Engineer: The target is a TetR-like C-terminal domain-containing protein from Nocardia, possibly just one domain of it: MKGEPDVQGADRDASIADALGETVSADMRIPDTGSIEDDLRELARGLVEWVKSPGRQAVLAVLLAERTGSARPPDAVRHIFRDRIRQALPVVARAVDRGELPPGVDAAELVKAVVAPIYFRALITREQLTGTIAEKAVQLALTGARAGVFG

The starting minibinder is: GRKLEIIARLFKDFVDAIIDEDDFTEEDKKKLKKLRKEFNKEADKAEDPEEVIELFKELQEKVADEVEDPEIREEVKEEFRPFLKVLINIADR

In silico complex, binder last:
């Protein structure tokens, strides 16, 4: 008999992972202050507050462990992070329209540069998020964007 | 089985995250770490998801009793309440 995974167990694991993903999913508040620096600062601060929730940390920890330790659907994890990046993209598009950023900037890569250091500290190293991380992440990402790092 | 393992893991990870919040005094953290040890031990003995859910309800009440600052106490309640719904939702699947 060929090695056949437990299909019923995999379907149940996928259903539980989807339910957990739904409990941490929420629409982001998307700022529109008229300034890319202020908008990214608000997004980064909102992410810090979003990821600090103990319940959200517990769910994300389980979802991340399930991805590395067994066969499971990638969509629950991918949806959480991909959706949050997608929702933030208009912030960059508006900044380009205002002339604050070069028209060739890769918006998704800029947003990732802002959020990645926050996620890494919160979910990977599990270190405390200081009040300056959001500001530093934004400054680093914007410096790179203005220098052409993101296109 | 697997559901019980997930619910017990969710319980323990939530307790760790609550204790790591920076709003607690060192005295409160010491009390909460004692509760964590007691309740994690009981969660390990649980034989079904509903036992873990009842332990979570008991833990919520004991944490509320140990936290002296009423603003922090209310914040903790607001964190426990939605997470209880998560545990119940998973248990029902």
């Amino acid at each position: 008999m060929k090695g056949e995974p437990d299909v019923q167990g995999a379907d149940r694991d996928a259903s539980i992972a989807d339910a957990l993903g739904e409990t941490v999913s929420a629409d982001m508040r998307i700022p529109d202050t008229g300034s890319i620096e202020d908008d990214l600062r608000e997004l980064a601060r909102g992410l810090v507050e979003w990821v600090k929730s103990p319940g959200r940390q517990a769910v994300l920890a389980v979802l991340l462990a399930e991805r590395t330790g067994s066969a499971r659907p990638p969509d629950a994890v991918r949806h959480i992070f991909r959706d949050r990046i997608r929702q933030a993209l208009p912030v960059v598009a508006r900044a380009v329209d205002r002339g604050e950023l070069p028209p060739g900037v890769d918006a998704a890569e800029l947003v990732k540069a802002v959020v990645a250091p926050i996620y890494f500290r919160a979910l990977i190293t599990r270190e405390q998020l200081t009040g300056t991380i959001a500001e530093k992440a934004v400054q680093l990402a914007l410096t790179g964007a203005r220098a052409g790092v993101f296109g | 089985g697997r559901k019980l393992e997930i619910i017990a893991r969710l319980f323990k990870d939530f307790v760790d995250a609550i204790i790591d919040e920076d709003d607690f005094t060192e005295e409160d953290k010491k009390k909460l770490k004692k509760l964590r040890k007691e309740f994690n031990k009981e969660a390990d003995k649980a034989e079904d998801p509903e036992e873990v859910i009842e332990l979570f309800k008991e833990l919520q009440e004991k944490v509320a009793d140990e936290v002296e600052d009423p603003e922090i106490r209310e914040e903790v309640k607001e964190e426990f309440r939605p997470f209880l719904k998560v545990l119940i939702n998973i248990a029902d699947r």

Analyst: All structures and binding effects here are computed, not measured, and may be mistaken.

Engineer: The first step swaps binder E to Q at position 21 and R to L at 93. E21 touches target P54, while R93 hydrogen-bonds to target R12 and S15 and rests on A19. Keep, cut, or indifferent?

Analyst: Keep; predicted binding improves, so this becomes the reference. Q21 stays on target P54, L93 packs against target I16, and binder K3 no longer sits near target R12. Nonpolar contact and less repulsion between positive charges may outweigh the lost hydrogen bonds, though neither swap is isolated.

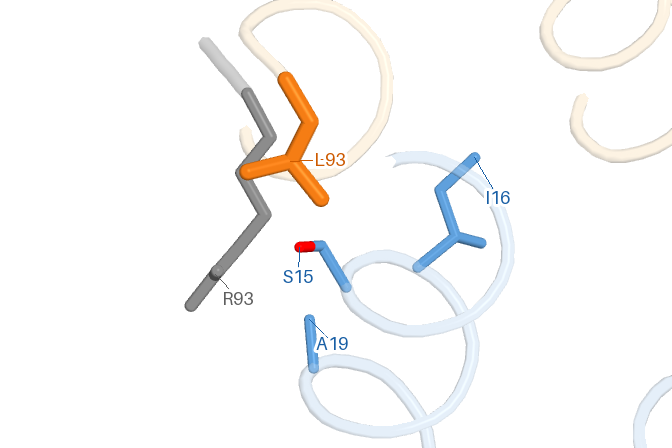
R to L at 93 near target S15, I16 and A19, with the old side chain gray, the new one orange and target residues blue. Here and below, any dashes link polar atoms that lie close in one sampled model; the text goes by what most predictions agree on, which may be fewer bonds.

Engineer: Next, R to L at 2, F to W at 14, I to D at 18 and E to G at 79. R2 forms a salt bridge with target E66; the others touch target P54, and F14 also G55. Would this beat the reference?

Analyst: Probably not; it is predicted to fall far short, with no reliable bound arrangement. Losing a salt bridge, enlarging a ring and putting charge against proline could each contribute.

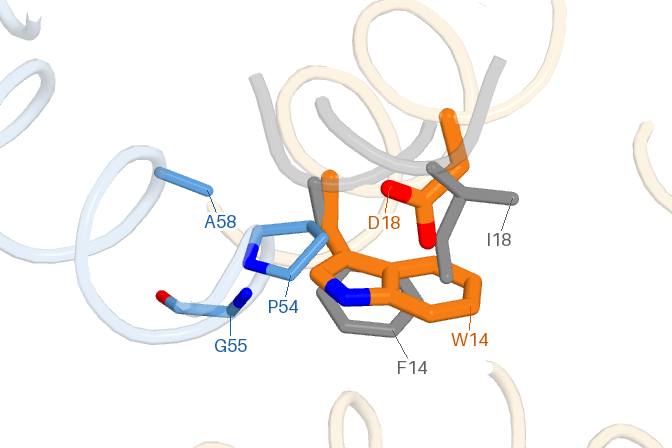
F to W at 14 and I to D at 18, with target P54, G55 and A58.

Engineer: D to Q at 13 and E to D at 79, which touch target A58 and P54 respectively. Verdict?

Analyst: Neutral, by prediction. Q13 reaches target A61 as well as A58, D79 stays on P54, and binder R9 gains a salt bridge to target E66. The added contacts bring no evident benefit, so the reference stands.

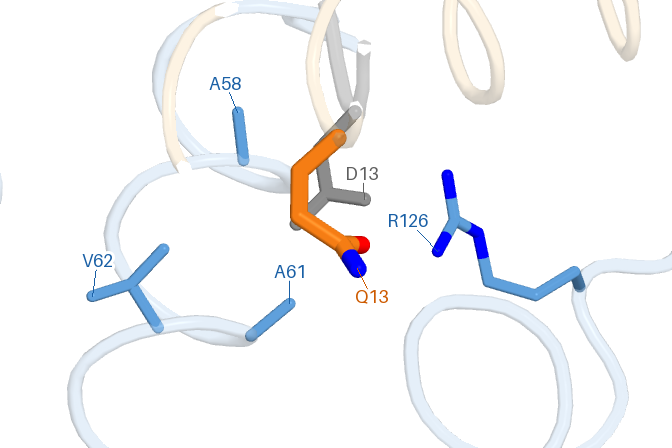
D to Q at 13, with target A58, A61, V62 and R126.

Engineer: In the first helix, I to V at 6, L to A at 10, F to M at 14 and A to L at 17. I6 touches target I16; L10, target L20, V59 and V62; F14, target P54 and G55; and A17, target P54 and Q57. What verdict would you give?

Analyst: Unfavourable; expected binding drops sharply, and the binder has no clear placement. Shrinking positions 6 and 10 probably leaves hydrophobic gaps, while leucine may crowd position 17.

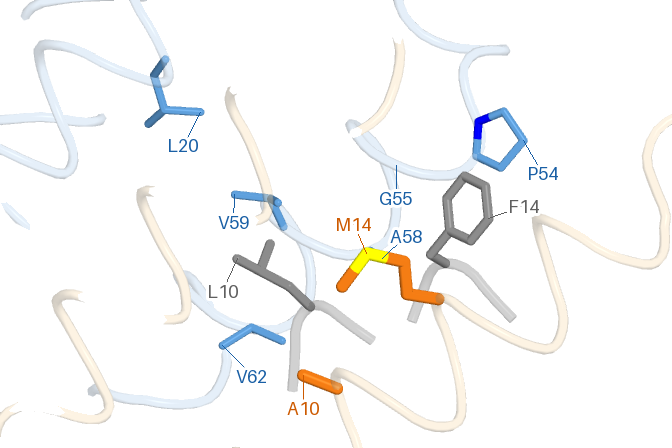
L to A at 10 and F to M at 14, with target L20, P54, G55, V59 and V62.

Engineer: L to N at 10, the residue on target L20, V59 and V62, plus Q to T at 21, beside target P54. Improvement or regression?

Analyst: A large predicted regression, without a dependable docking position. Burying a polar amide among nonpolar side chains is the likelier cost, but the threonine could contribute.

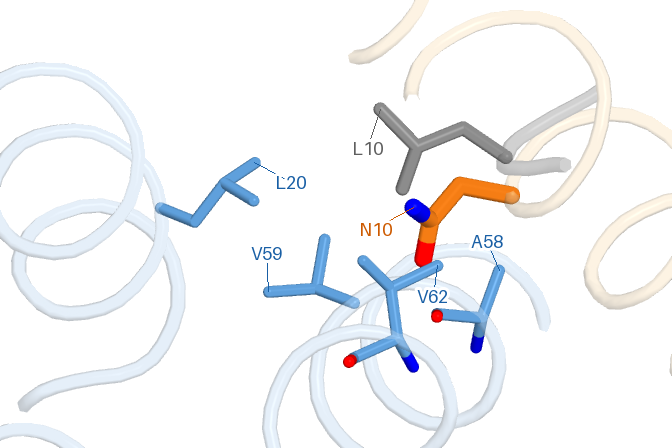
L to N at 10, laid onto the earlier design's pose, with target L20, V59 and V62.

Engineer: F to H at 14 and E to I at 79. Both originals touch target P54, and F14 also covers G55. Would this be preferred?

Analyst: No, the reference is predicted to bind far better, and the variant's placement is uncertain. Proline and glycine offer a shallow surface that may suit phenylalanine better than the smaller, more polar histidine.

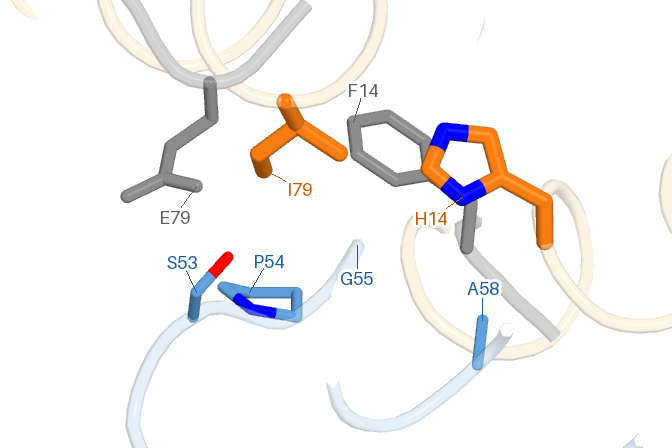
F to H at 14 and E to I at 79, with target S53, P54, G55 and A58.

Engineer: I to T at 6 and E to D at 79, where the originals meet target I16 and P54 respectively. Keep, cut, or indifferent?

Analyst: Cut; modelled binding worsens greatly. T6 only grazes target I16, L20 and V62, while D79 holds P54. Since D79 appeared in an earlier neutral pair, suspicion falls on the smaller, more polar threonine.

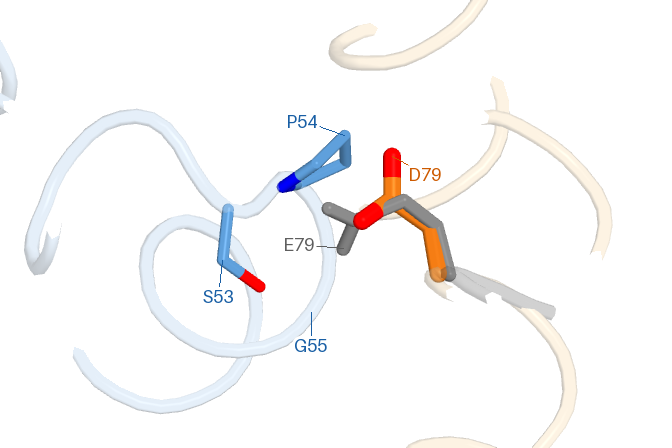
E to D at 79, with target S53, P54 and G55.

Engineer: F to H at 14, over target P54 and G55, now with V to Q at 86, which rests on target T23 from the fourth helix. Would it beat the reference?

Analyst: Probably not; the prediction is far weaker, with no trustworthy complex. Histidine at 14 has now fared badly with different partners, which implicates it without clearing Q86.

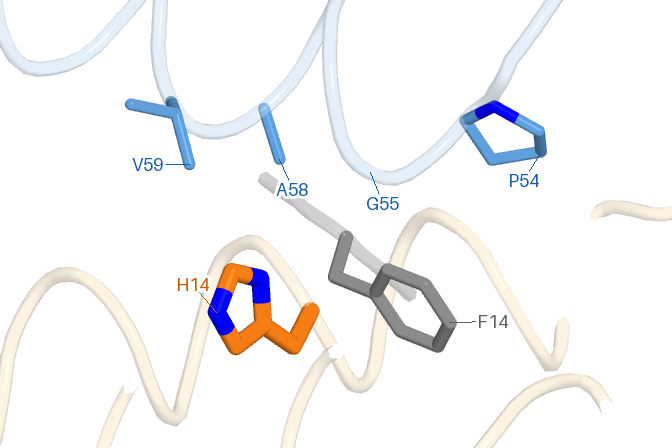
F to H at 14, with target P54, G55, A58 and V59.

Engineer: I to T at 6, L to M at 10, D to R at 16 and L to Y at 93. I6 and L93 contact target I16, L10 meets target L20, V59 and V62, and D16 brushes target R126. Verdict?

Analyst: Strongly detrimental in the prediction, which leaves the binding geometry unresolved. The suspect T6 returns, and arginine at 16 might repel target R126.

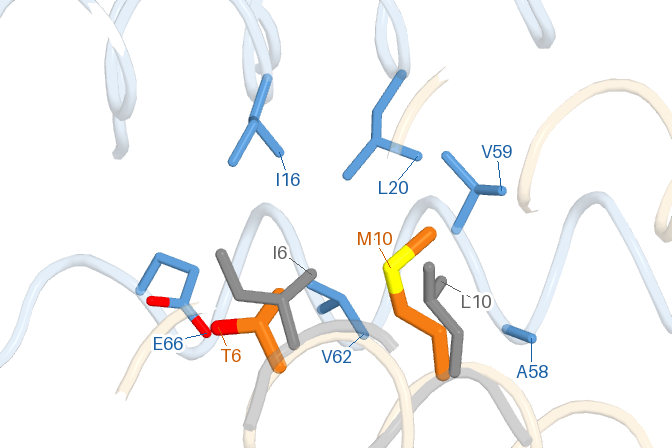
L to M at 10 and I to T at 6, laid onto the earlier design's pose, with target I16, L20, V59 and V62.

Engineer: D to Q at 13, I to F at 18, N to K at 89 and I to V at 90. D13 touches target A58, I18 target P54, and I90 target I16 and L20; N89 has no consistent partner. What is your verdict?

Analyst: Favourable; predicted binding goes up, making this the reference. Q13 touches target A58 and A61 and hydrogen-bonds to R126. K89 lies on target A19 and forms a salt bridge with E22. F18 and V90 keep their predecessors' partners. The new polar links and a ring against proline plausibly help, but no single swap can take the credit.

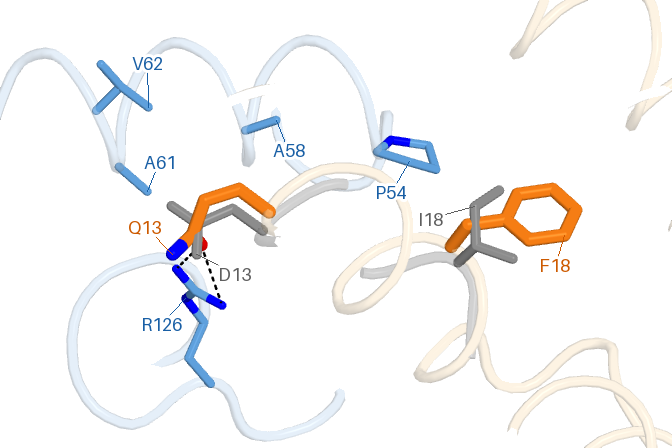
D to Q at 13 and I to F at 18, with target P54, A58, A61 and R126.

Engineer: R to Q at 9, L to V at 10, F to Y at 14 and L to R at 93. R9 skims target V62 and E66, L10 meets target L20, V59 and V62, F14 covers target P54 and G55, and L93 touches target I16. Improvement or regression?

Analyst: A steep computed regression. V10 retains only target V62, R93 moves to target A19, Y14 stays put and Q9 just brushes V62. Binder F83 loses target A58, and K89 loses both partners. Thinner hydrophobic packing may loosen both helices.

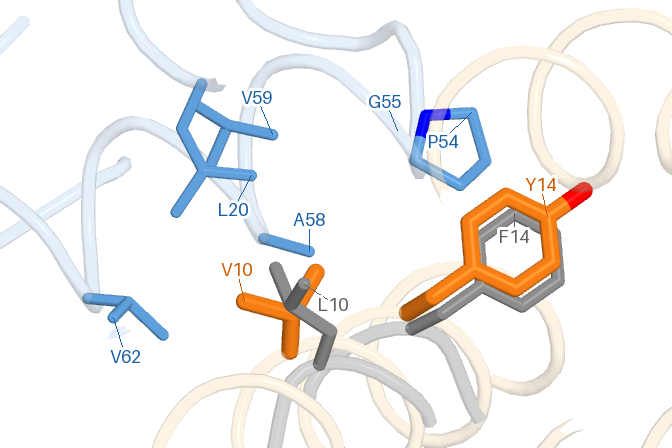
L to V at 10 and F to Y at 14, with target L20, P54, G55, V59 and V62.

Engineer: R to F at 2, I to T at 6, and F to Y at both 14 and 18. R2 pairs with target D13 and E66, I6 touches target I16, and both rings meet target P54, with F14 also on G55. Would this be preferred?

Analyst: No, the reference is expected to bind much better. F2 finds target I16, L63 and E66 but cannot form salt bridges. T6 leaves target I16, Y14 keeps only G55, and Y18 hardly reaches P54. Binder D20 also loses its backbone hydrogen bond to target Q128. Added hydroxyls may suit these nonpolar patches poorly.

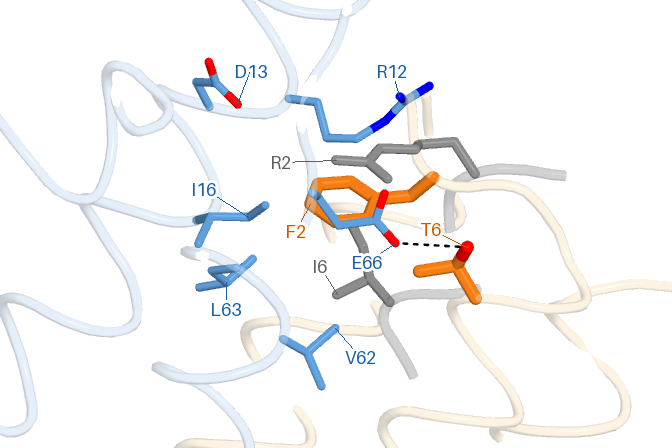
R to F at 2 and I to T at 6, with target D13, I16, L63 and E66.

Engineer: R to A at 9, which only skims target V62 and E66, and P to E at 82, which has no lasting contact. Keep, cut, or indifferent?

Analyst: Indifferent; predicted binding is flat. A9 grazes target V62 and E82 finds no steady partner, so both positions look peripheral.

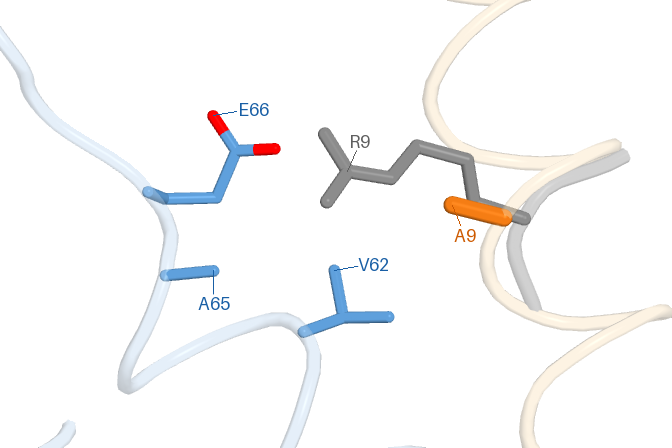
R to A at 9, with target V62, A65 and E66.

Engineer: E to D at 79, on target P54, together with P to E at the unengaged position 82. Would it beat the reference?

Analyst: Probably not; they come out even in the prediction. D79 keeps target P54 and E82 remains unengaged, so the shorter acid seems sufficient.

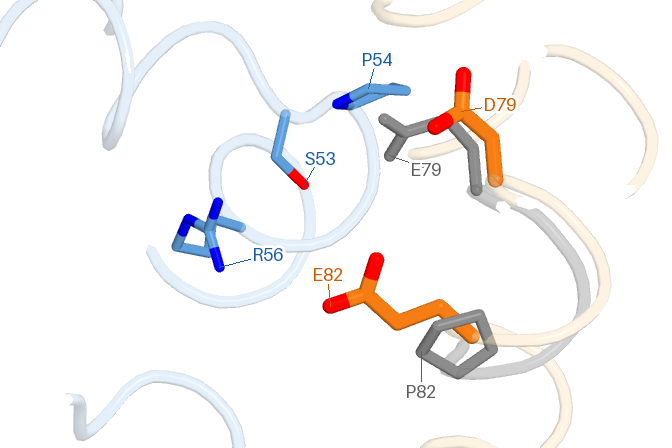
E to D at 79 and P to E at 82, with target S53, P54 and R56.

Engineer: D to R at 22, a loop residue on target Q128, and F to Q at 83, which lies on target G55 and A58. Verdict?

Analyst: Neutral, as modelled. R22 scarcely reaches target Q128, Q83 only brushes target G55, A58 and V59, and binder D20 loses its hydrogen bond to Q128. The contacts don't explain why this costs so little.

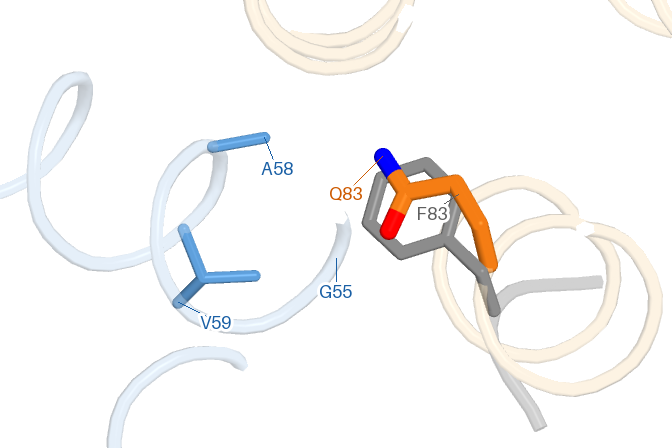
F to Q at 83, with target G55, A58 and V59.

Engineer: I to V at 6, L to Y at 10, F to Y at 14 and V to E at 86. I6 meets target I16; L10, target L20, V59 and V62; F14, target P54 and G55; and V86, target T23. What verdict would you give?

Analyst: Unfavourable; predicted binding plunges, and no convincing complex emerges. Tyrosine may be too bulky and polar for position 10, and glutamate at 86 could be partly buried, but the causes can't be separated.

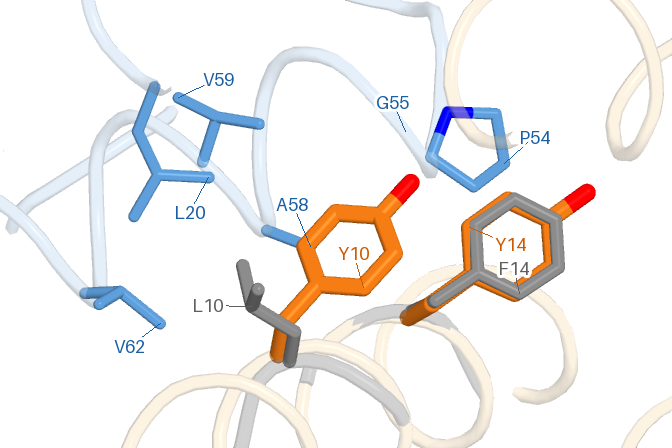
L to Y at 10 and F to Y at 14, with target L20, P54, G55, V59 and V62.

Engineer: V to L at 90 and L to Y at 93. Both originals touch target I16, and V90 also L20. Improvement or regression?

Analyst: A predicted regression. Y93 spreads over target S15, I16 and A19, but L90 makes only glancing contact with I16, A19 and L20. Binder K89 loses target A19, and D20 its bond to target Q128. The bulkier pair may nudge the fourth helix away.

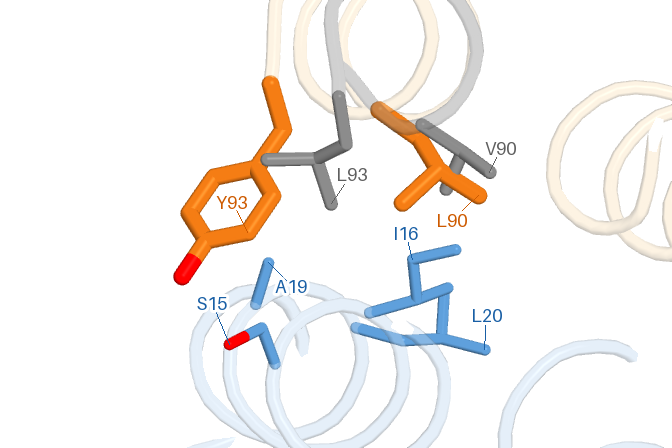
L to Y at 93 and V to L at 90, with target S15, I16, A19 and L20.

Engineer: Which design comes out best overall?

Analyst: The one from the tenth step, carrying Q13, F18, Q21, K89, V90 and L93. It is predicted to bind far better than the start, with a confidently modelled interface: GRKLEIIARLFKQFVDAFIDQDDFTEEDKKKLKKLRKEFNKEADKAEDPEEVIELFKELQEKVADEVEDPEIREEVKEEFRPFLKVLIKVADL

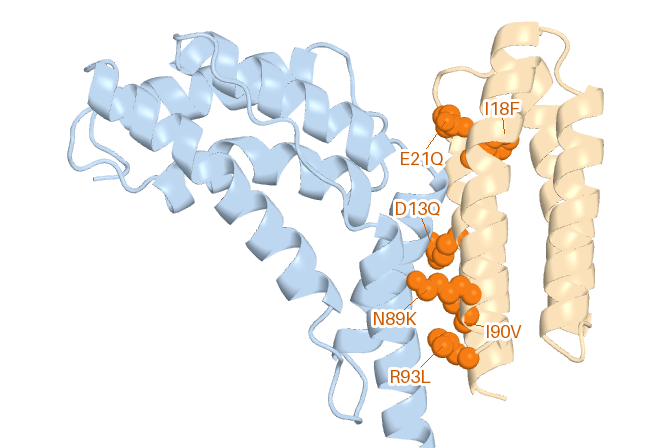
The whole final complex, with the target pale blue, the binder pale orange and side chains that differ from the start as orange spheres.

Engineer: What does this target want from a binder?

Analyst: The predictions favor a nonpolar face on the first helix: I6 against target I16, L10 against target L20, V59 and V62, and F14 over target P54 and G55. Every variant altering any of these fares far worse, even with conservative swaps, though always alongside other changes.

Around that core they favor F18 on target P54, V86 on target T23, and V90 and L93 at target I16. The best design adds polar links from R2 to target D13 and E66, Q13 to target R126, and K89 to target E22. Binder positions 9, 22, 82 and 83 appear tolerant, and 79 accepts either acid. They argue against resizing the core side chains, making them polar, or enlarging 90 and 93 together.